Fitting a nanobody to a DUF2147 protein

The surface this nanobody covers is a patch of strands and adjoining loops, mixing aromatic, aliphatic and polar side chains, on a DUF2147 domain-containing protein from Flavobacteriaceae. Nothing here is measured in a lab: every structure and every effect comes from a computer prediction.

Target: MKKNITLLLLFFTLSISAQDIFGKWQTINNKGEEKSIVKIYEENGVVYGKIIKINDQSKVNALCTECEGDNYNKPILGLVIIKDAVKDGEYYKHGTILDPQNGNTYKLRLALNEKGQLQVRGYLGFIYSTQYWEKVK

Starting nanobody: QVKLQESGGGLVQPGESLTLSCAVSVRIDPSIEVGWYRQAPGKQREMVASIIYDGRTFYLDSVKGRFTVSRDNTKNTVKLQMNSLKPEDTAIYYCNAAVLRDLRVRDYWGQGTQVTVSS

The predicted pose of the binder on its target:
């Protein structure tokens, strides 16, 4: 009986502590507007983020005309905008985030806050801006 | 969206000092770098000094040791203390705010203030 209770508590703590940055996130800009849904996933310890939904139906066919290289003129829907981030302490760092509106990339820091929001921080030199994305259930 | 207003320019003799002030219409947060730029007649506008949210400062090599940029967060102002002024410092001095918001950089400019160092 005590061993079964301990095992059940371990499963509960693992379920609670297994919350992480992976999954579907509603992007919210600094004006509070919902723009897209991004799926954040991991391949071989490397973190990526793909746009899987565009909230504005009139823009679902938009192309990344300002993107460079292999992303040039790709549909924004399905575009991988978060690349090459890796876990570094409490953060996911050393990767980039792409703004498909202007084709620019920024150094990236991701963190899960205590509210369960994803803190998404982009850097240009020493200044940065932060968005808070909400988990999609 | 961000408004900037410079003050403190004027006519001075070589070796004298001036303090420029820039009123910034928004709180200086981690998304904002405030800088002083200058443009002399017939020359391109150049960065002179800048400051970011955590107090780090950056300077044009020719003004290091003579100019100091600082901020007063209670008044939302950025100041440029200019010491040991030289005729080559004569220019219109502009306040600039470079703002990174939603992965976009925007530059905001003041109207400029004239600094003249007699030759």
């Amino acid at each position: 009986m005590k061993k079964n209770i301990t095992l059940l508590l371990l499963f509960f703590t693992l379920s609670i502590s297994a919350q992480d940055i992976f999954g579907k996130w509603q992007t919210i800009n600094n004006k509070g507007e919902e723009k897209s849904i991004v799926k954040i996933y991991e391949e071989n310890g490397v973190v990526y983020g793909k746009i899987i939904k565009i909230n504005d139906q009139s823009k679902v066919n938009a192309l990344c005309t300002e993107c460079e290289g292999d992303n040039y003129n790709k549909p924004i829907l399905g575009l991988v905008i978060i690349k090459d981030a890796v876990k570094d302490g409490e953060y996911y760092k050393h990767g980039t985030i792409l703004d498909p509106q202007n084709g620019n990339t920024y150094k990236l820091r991701l963190a899960l806050n205590e509210k369960g929001q994803l803190q998404v921080r982009g850097y240009l030199g020493f200044i940065y801006s932060t968005q808070y994305w909400e988990k999609v259930k | 969206q961000v408004k900037l207003q410079e003050s403190g320019g004027g006519l001075v003799q070589p070796g004298e000092s001036l303090t420029l002030s820039c009123a910034v219409s928004v709180r200086i947060d981690p998304s904002i770098e405030v800088g002083w730029y200058r443009q002399a007649p017939g020359k391109q506008r150049e960065m002179v000094a800048s400051i970011i949210y955590d107090g780090r400062t950056f300077y044009l090599d020719s003004v290091k040791g003579r100019f100091t940029v600082s901020r007063d967060n209670t008044k939302n102002t950025v100041k440029l203390q200019m010491n040991s002024l030289k005729p080559e410092d004569t220019a219109i001095y502009y306040c600039n705010a470079a703002v990174l918001r939603d992965l976009r950089v925007r530059d905001y400019w003041g109207q400029g203030t004239q600094v003249t160092v007699s030759s």

Residues are numbered sequentially along each chain, not by an antibody scheme. Each round makes its swaps in the current lead, the best nanobody so far.

Up, down, or flat: binding after R104S? Up, the model predicts. The binder's CDR3 arginine rests on target Gln101, whereas serine only grazes target Asn102 and Tyr106. The contacts do not explain the gain, but Ser104 joins the lead.

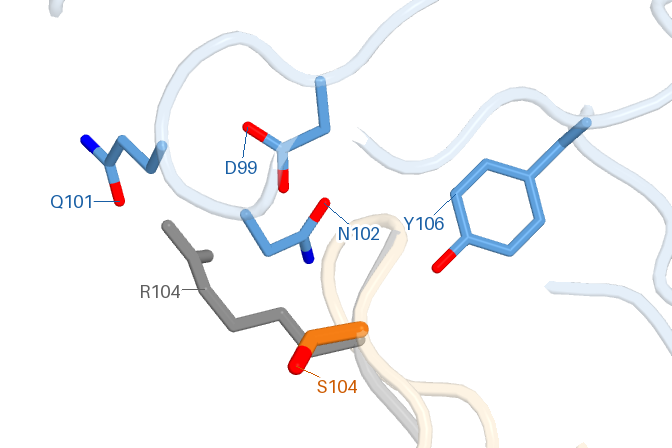
R104S near target Gln101, Asn102 and Tyr106, with the old side chain gray, the new one orange and target residues blue. The close-ups each come from a single predicted structure, whose polar contacts are dashed; a bond that most other predictions lack is treated as absent in the text.

What happens to binding with S31D, I32L, E33L and R101W? It probably deteriorates sharply. In the lead, CDR1 Glu33 lies against target Ile127, while the other three only brush the target. The variant has no reliable placement, and no single swap can be blamed.

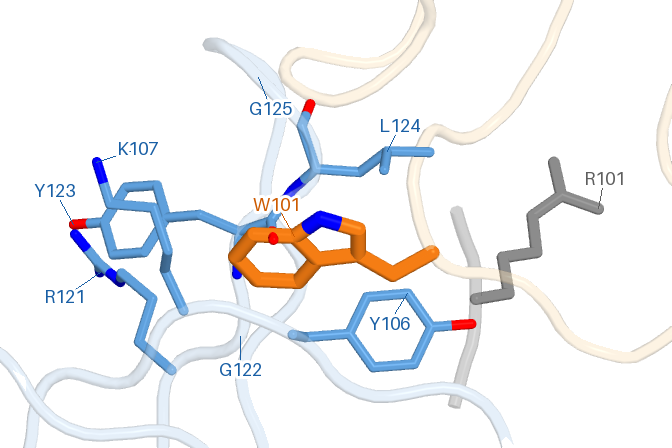
R101W overlaid on the lead's pose, near target Tyr106, Arg121 and Tyr123.

Are I52S and L100Y a good or bad idea? A very bad one, by prediction. The binder's Ile52 (CDR2) covers target Phe126 and Ile127, and its Leu100 (CDR3) meets Tyr106, Tyr123, Ile127 and Tyr128. Both swaps bring hydroxyls to largely nonpolar contacts, which may be why no dependable pose emerges.

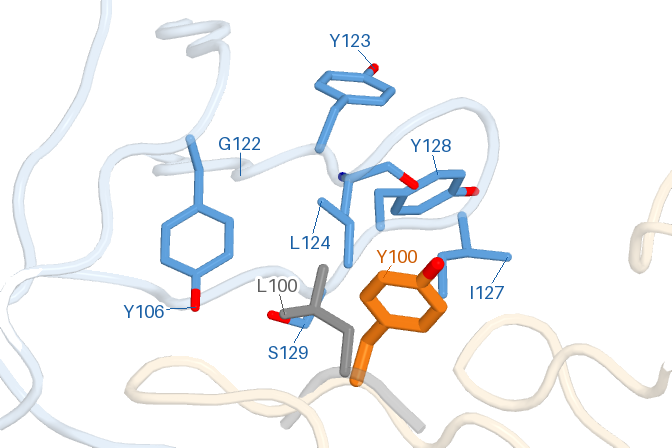
L100Y overlaid on the lead's pose, among target Tyr106, Tyr123, Ile127 and Tyr128.

Up, down, or flat after I52A, Y53G, D102P and V105M? Predicted binding is far down, with no trustworthy pose. The swaps trim CDR2 side chains touching target Phe126, Ile127 and Tyr128, and alter the CDR3 contact with target Leu124. Proline also cannot reproduce binder Asp102's hydrogen bonds to target Asn30 and Gln131. Any of these could matter.

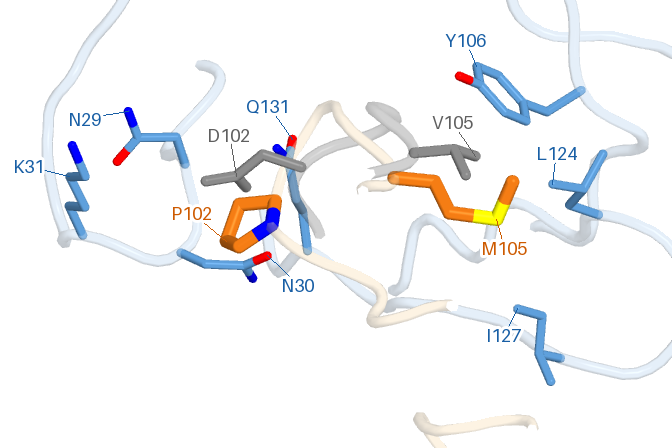
D102P and V105M overlaid on the lead's pose, near target Asn30, Leu124 and Gln131.

How does binding respond to R56V, L100T, D102T and S104V? It probably falls steeply, as the model cannot settle on a complex. The binder gives up Arg56, which leans on target Phe126, along with Leu100 and Asp102. Threonine may be too short to replace either, though the effects cannot be separated.

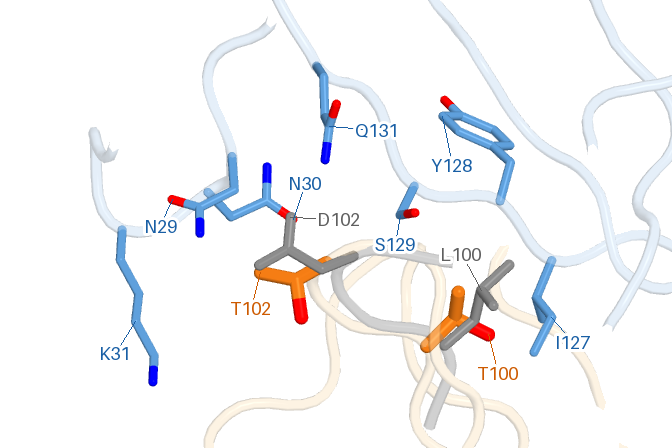
D102T and L100T overlaid on the lead's pose, near target Asn30, Ile127 and Gln131.

L100F alone: good idea or bad? Bad, with a large predicted drop and no reliable pose. Phenylalanine keeps leucine's nonpolar character, but its rigid ring may not fit against target Tyr106, Tyr123, Ile127 and Tyr128 in this version of the binder.

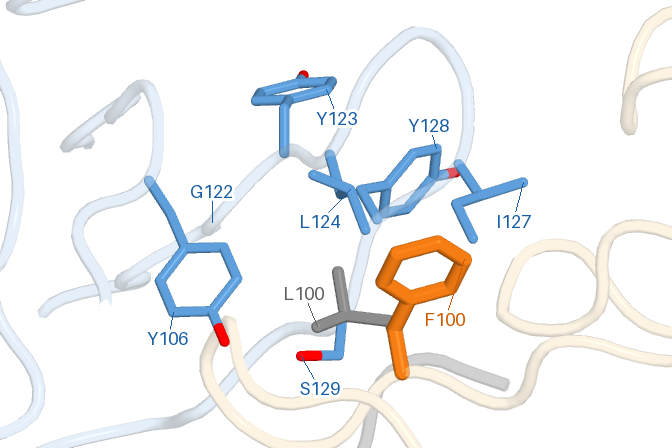
L100F overlaid on the lead's pose, among target Tyr106, Tyr123, Ile127 and Tyr128.

Up, down, or flat with F58G and L100F together? Far up, the model predicts, and both enter the lead. Binder Phe100 keeps leucine's partners and adds target Gly122, Leu124 and Ser129, while the backbones of binder Asp102 and Leu103 gain hydrogen bonds to Ser129. Gly58 gives up CDR2's ring contact with target Phe126, and binder Glu33 leaves Ile127. Only F58G separates this variant from the previous one, so removing that ring may let the binder settle and seat Phe100.

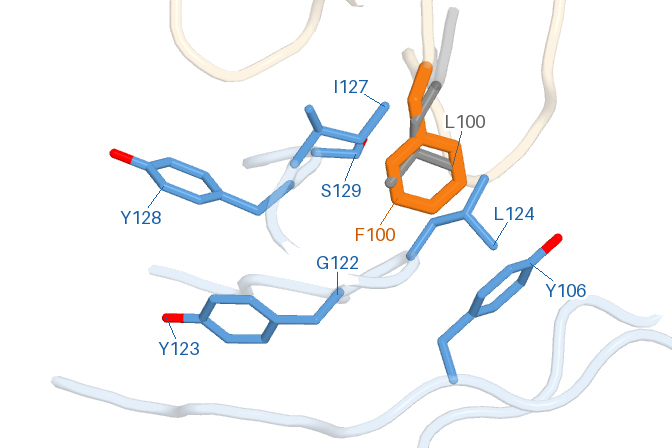
L100F among target Tyr106, Gly122, Leu124, Ile127 and Ser129.

What do P30L, S31T, F100I and L103I do to binding? They probably weaken it greatly, leaving no credible pose. In the lead, binder Pro30 lies on target Tyr128, and binder Leu103 on Ile97, Asp99 and Tyr106. Isoleucine branches close to the backbone and may suit neither CDR3 site, but the CDR1 swaps cloud that reading.

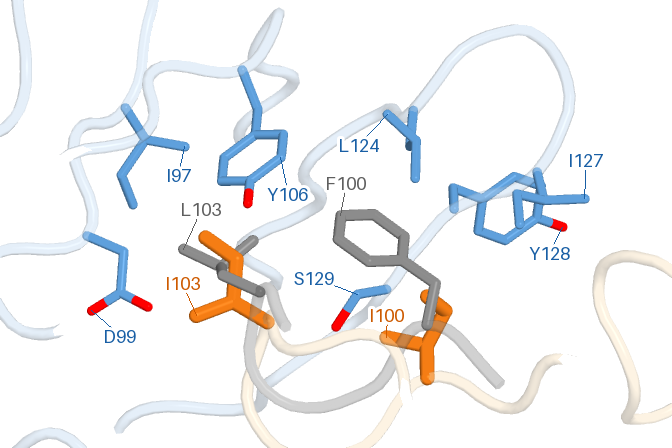
L103I and F100I overlaid on the lead's pose, near target Ile97, Tyr106 and Ile127.

Good idea or bad: F100P, R101T, D102E and L103P? Bad, as predicted binding plunges and no convincing complex forms. This CDR3 stretch makes backbone hydrogen bonds to target Asn102, Tyr106 and Ser129. Prolines lack a backbone NH and restrict the loop, so they plausibly disturb those bonds as well as the packing.

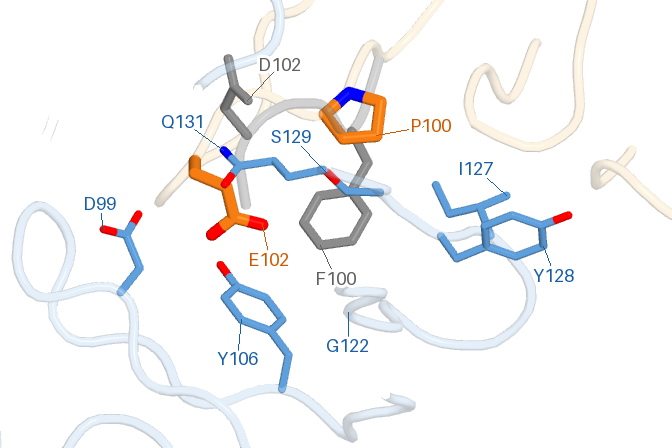
F100P and D102E overlaid on the lead's pose, near target Tyr106, Ser129 and Gln131.

Up, down, or flat after Y53P and F100R? Far down in the prediction, with the binder docked differently. Its Arg100 touches target Thr105 and Leu124, while Pro53 skims Leu124 instead of Phe126 and Tyr128. A charge probably suits the phenylalanine's site poorly, although the CDR2 proline may contribute.

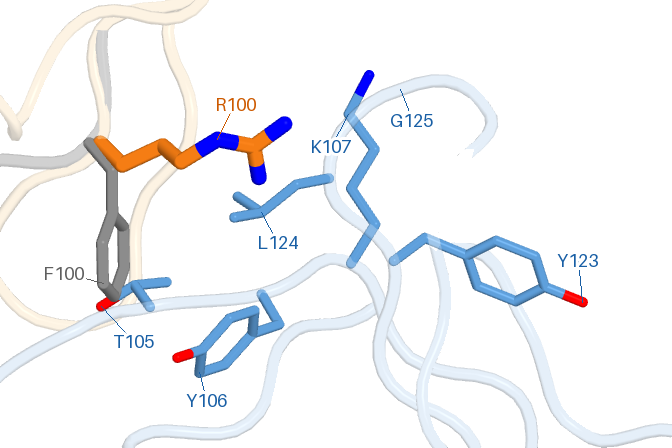
F100R near target Thr105 and Leu124, with the earlier binder overlaid on the variant's pose.

What happens with G58F, F100L, S104R and V105L? Binding probably deteriorates a great deal. Binder Phe58 regains target Phe126, Leu105 presses on Leu124, and Arg104 forms a salt bridge with Asp99. However, Leu100 holds only target Ile127, Tyr128 and Ser129, and binder Leu103 loses its bond to Ser129. The added contacts apparently cannot offset a looser center.

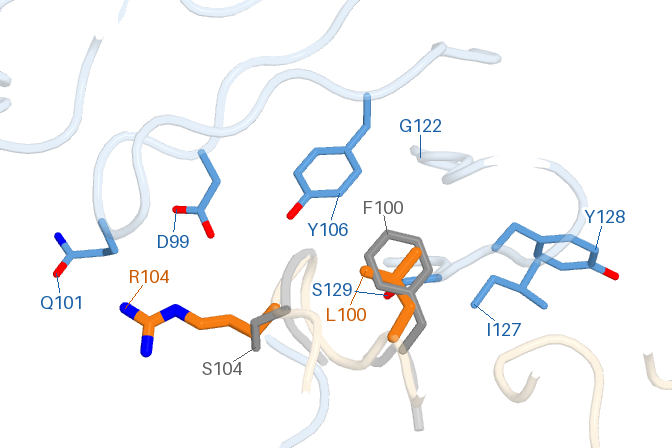
F100L and S104R near target Asp99, Ile127, Tyr128 and Ser129.

Is I52V a good idea or a bad one? Neither, since predicted binding holds about steady and the lead is unchanged. The smaller valine still covers target Phe126 and Ile127, and binder Glu33 regains Ile127. This CDR2 site seems able to spare a carbon.

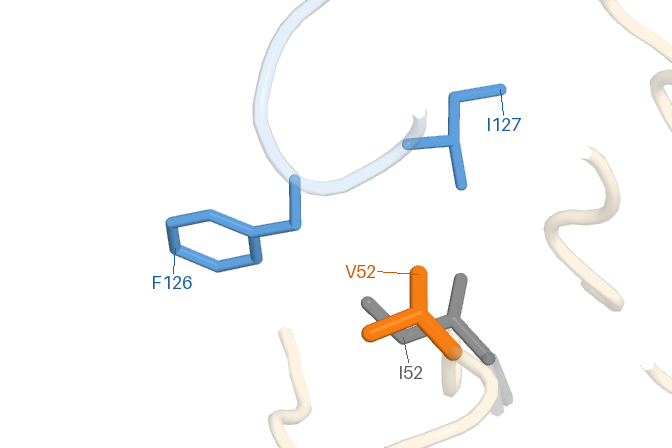
I52V beside target Phe126 and Ile127.

Up, down, or flat after V105P? Well down, the model says. Proline sits more firmly on target Leu124 than valine does, but the binder loses contacts from Ile52 to Ile127 and Arg56 to Phe126, plus Leu103's bond to Ser129. A stiffer CDR3 may shift the binder slightly off these partners.

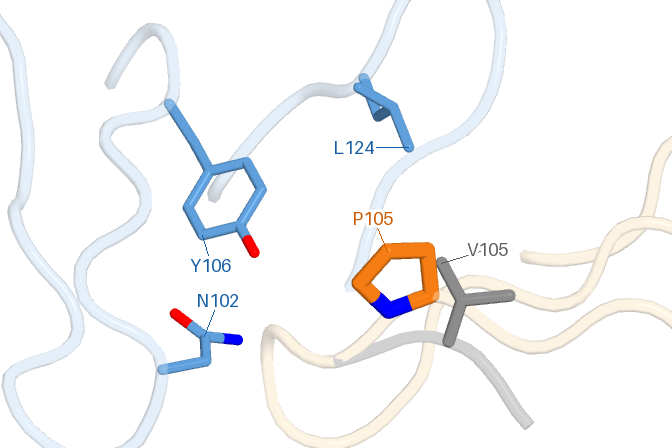
V105P near target Asn102, Tyr106 and Leu124.

How does binding fare with P30S, I32V, A98L and V105P? It probably improves, and all four pass into the lead. Binder Ser30 keeps proline's packing and backbone hydrogen bond with target Tyr128, and Val32 still just brushes Ile127. CDR3 Leu98 reaches target Ile127, which alanine does not, binder Glu33 returns there, and Pro105 meets Leu124. The other swaps together offset the proline's predicted cost, perhaps through fuller cover of Ile127, but none is isolated.

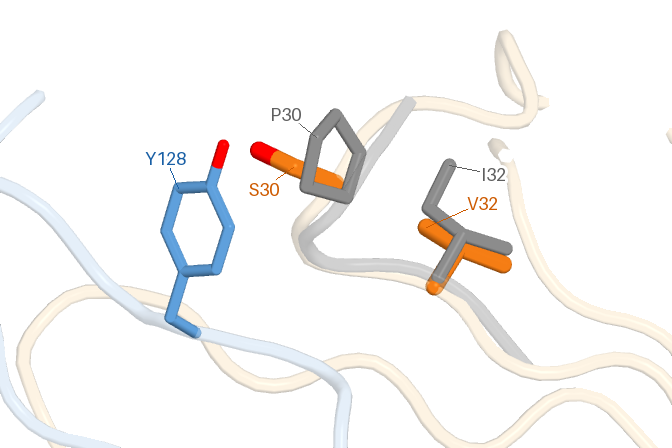
P30S and I32V near target Tyr128.

S31A, V32P, F100G and L103P: good idea or bad? Bad, with much weaker predicted binding in a different pose. Binder Ala31 and Pro103 make no lasting contact, Gly100 merely grazes target Glu68, and Pro32 lands on target Asn104 and Leu124. Removing both large CDR3 anchors is a likely cause.

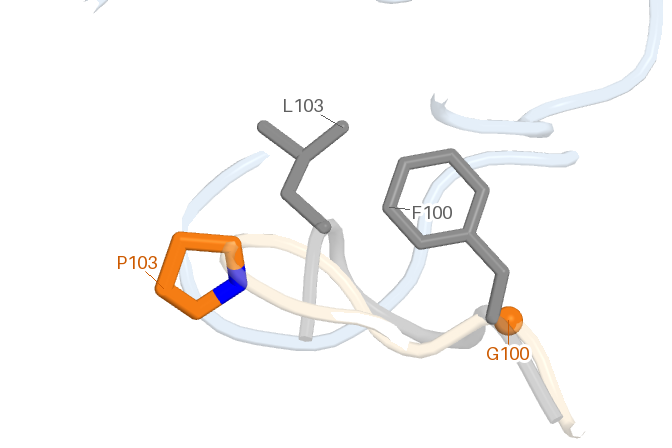
F100G and L103P, with the earlier binder overlaid on the variant's pose and no target residue close enough to draw.

Up, down, or flat after L98T? Far down by prediction, with no dependable pose. Threonine is shorter and more polar than the leucine lying on target Ile127. Earlier leads manage with alanine, so size alone is no explanation. Threonine's hydroxyl or branching may be unwelcome, or the Pro105 loop may rely on leucine.

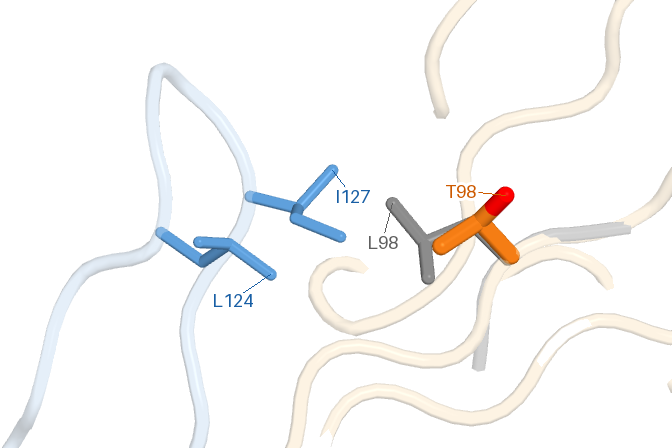
L98T overlaid on the lead's pose, near target Leu124 and Ile127.

What happens to binding with E33L? It probably deteriorates badly, and the model finds no reliable placement. Leucine might seem a natural partner for target Ile127, which binder Glu33 touches. That contact does not explain the loss, and the glutamate may instead help shape the binder's loops.

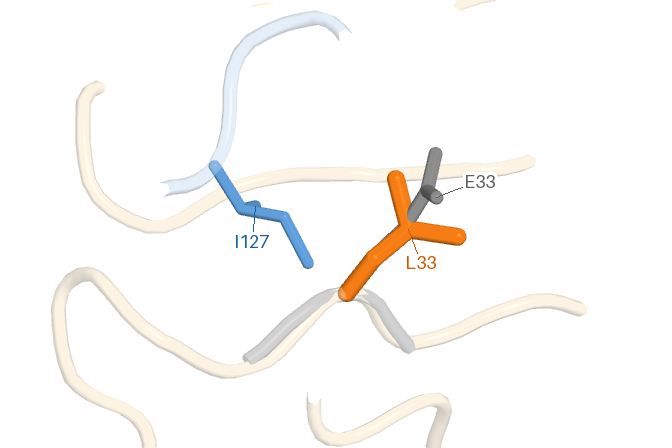
E33L overlaid on the lead's pose, beside target Ile127.

The best design overall carries P30S, I32V, F58G, A98L, L100F, R104S and V105P. It has a confidently modelled interface and is predicted to bind far better than the starting nanobody.

Final nanobody: QVKLQESGGGLVQPGESLTLSCAVSVRIDSSVEVGWYRQAPGKQREMVASIIYDGRTGYLDSVKGRFTVSRDNTKNTVKLQMNSLKPEDTAIYYCNALVFRDLSPRDYWGQGTQVTVSS

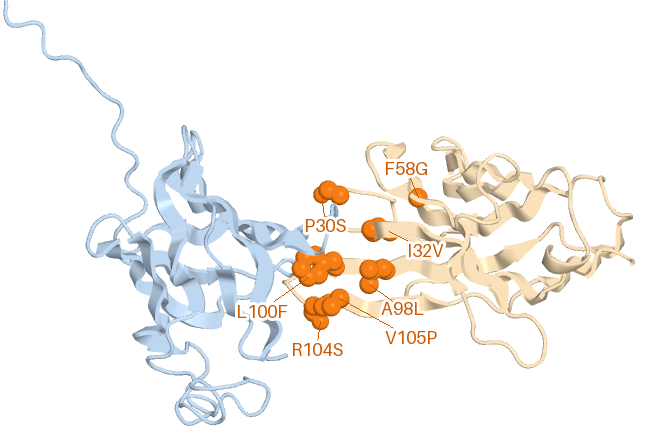
The final complex, with the target pale blue, the binder pale orange and side chains that differ from the start as orange spheres.

What does this target want from a binder? The predictions favor a nonpolar CDR3 center. Binder Phe100, when paired with Gly58, spreads across target Tyr106, Gly122 to Leu124, and Ile127 to Ser129. Binder Leu103 covers target Ile97 and Tyr106, and Leu98 adds to the cover of Ile127. Beside them, binder Asp102 hydrogen-bonds to target Asn30 and Gln131, and the loop's backbone bonds to Ser129, although positions 102 and 103 are never changed alone.

Around that center, the predictions favor isoleucine or valine at binder position 52 for target Phe126 and Ile127, serine over arginine at 104, and keeping Glu33. Either proline or serine at 30 maintains the backbone bond to target Tyr128. They disfavor Thr98, Leu33, and combinations that put small, polar or charged residues at 100 or prolines at 100, 102 or 103. Phe100 and Pro105 are favored only with their accompanying swaps, since each alone lowers predicted binding.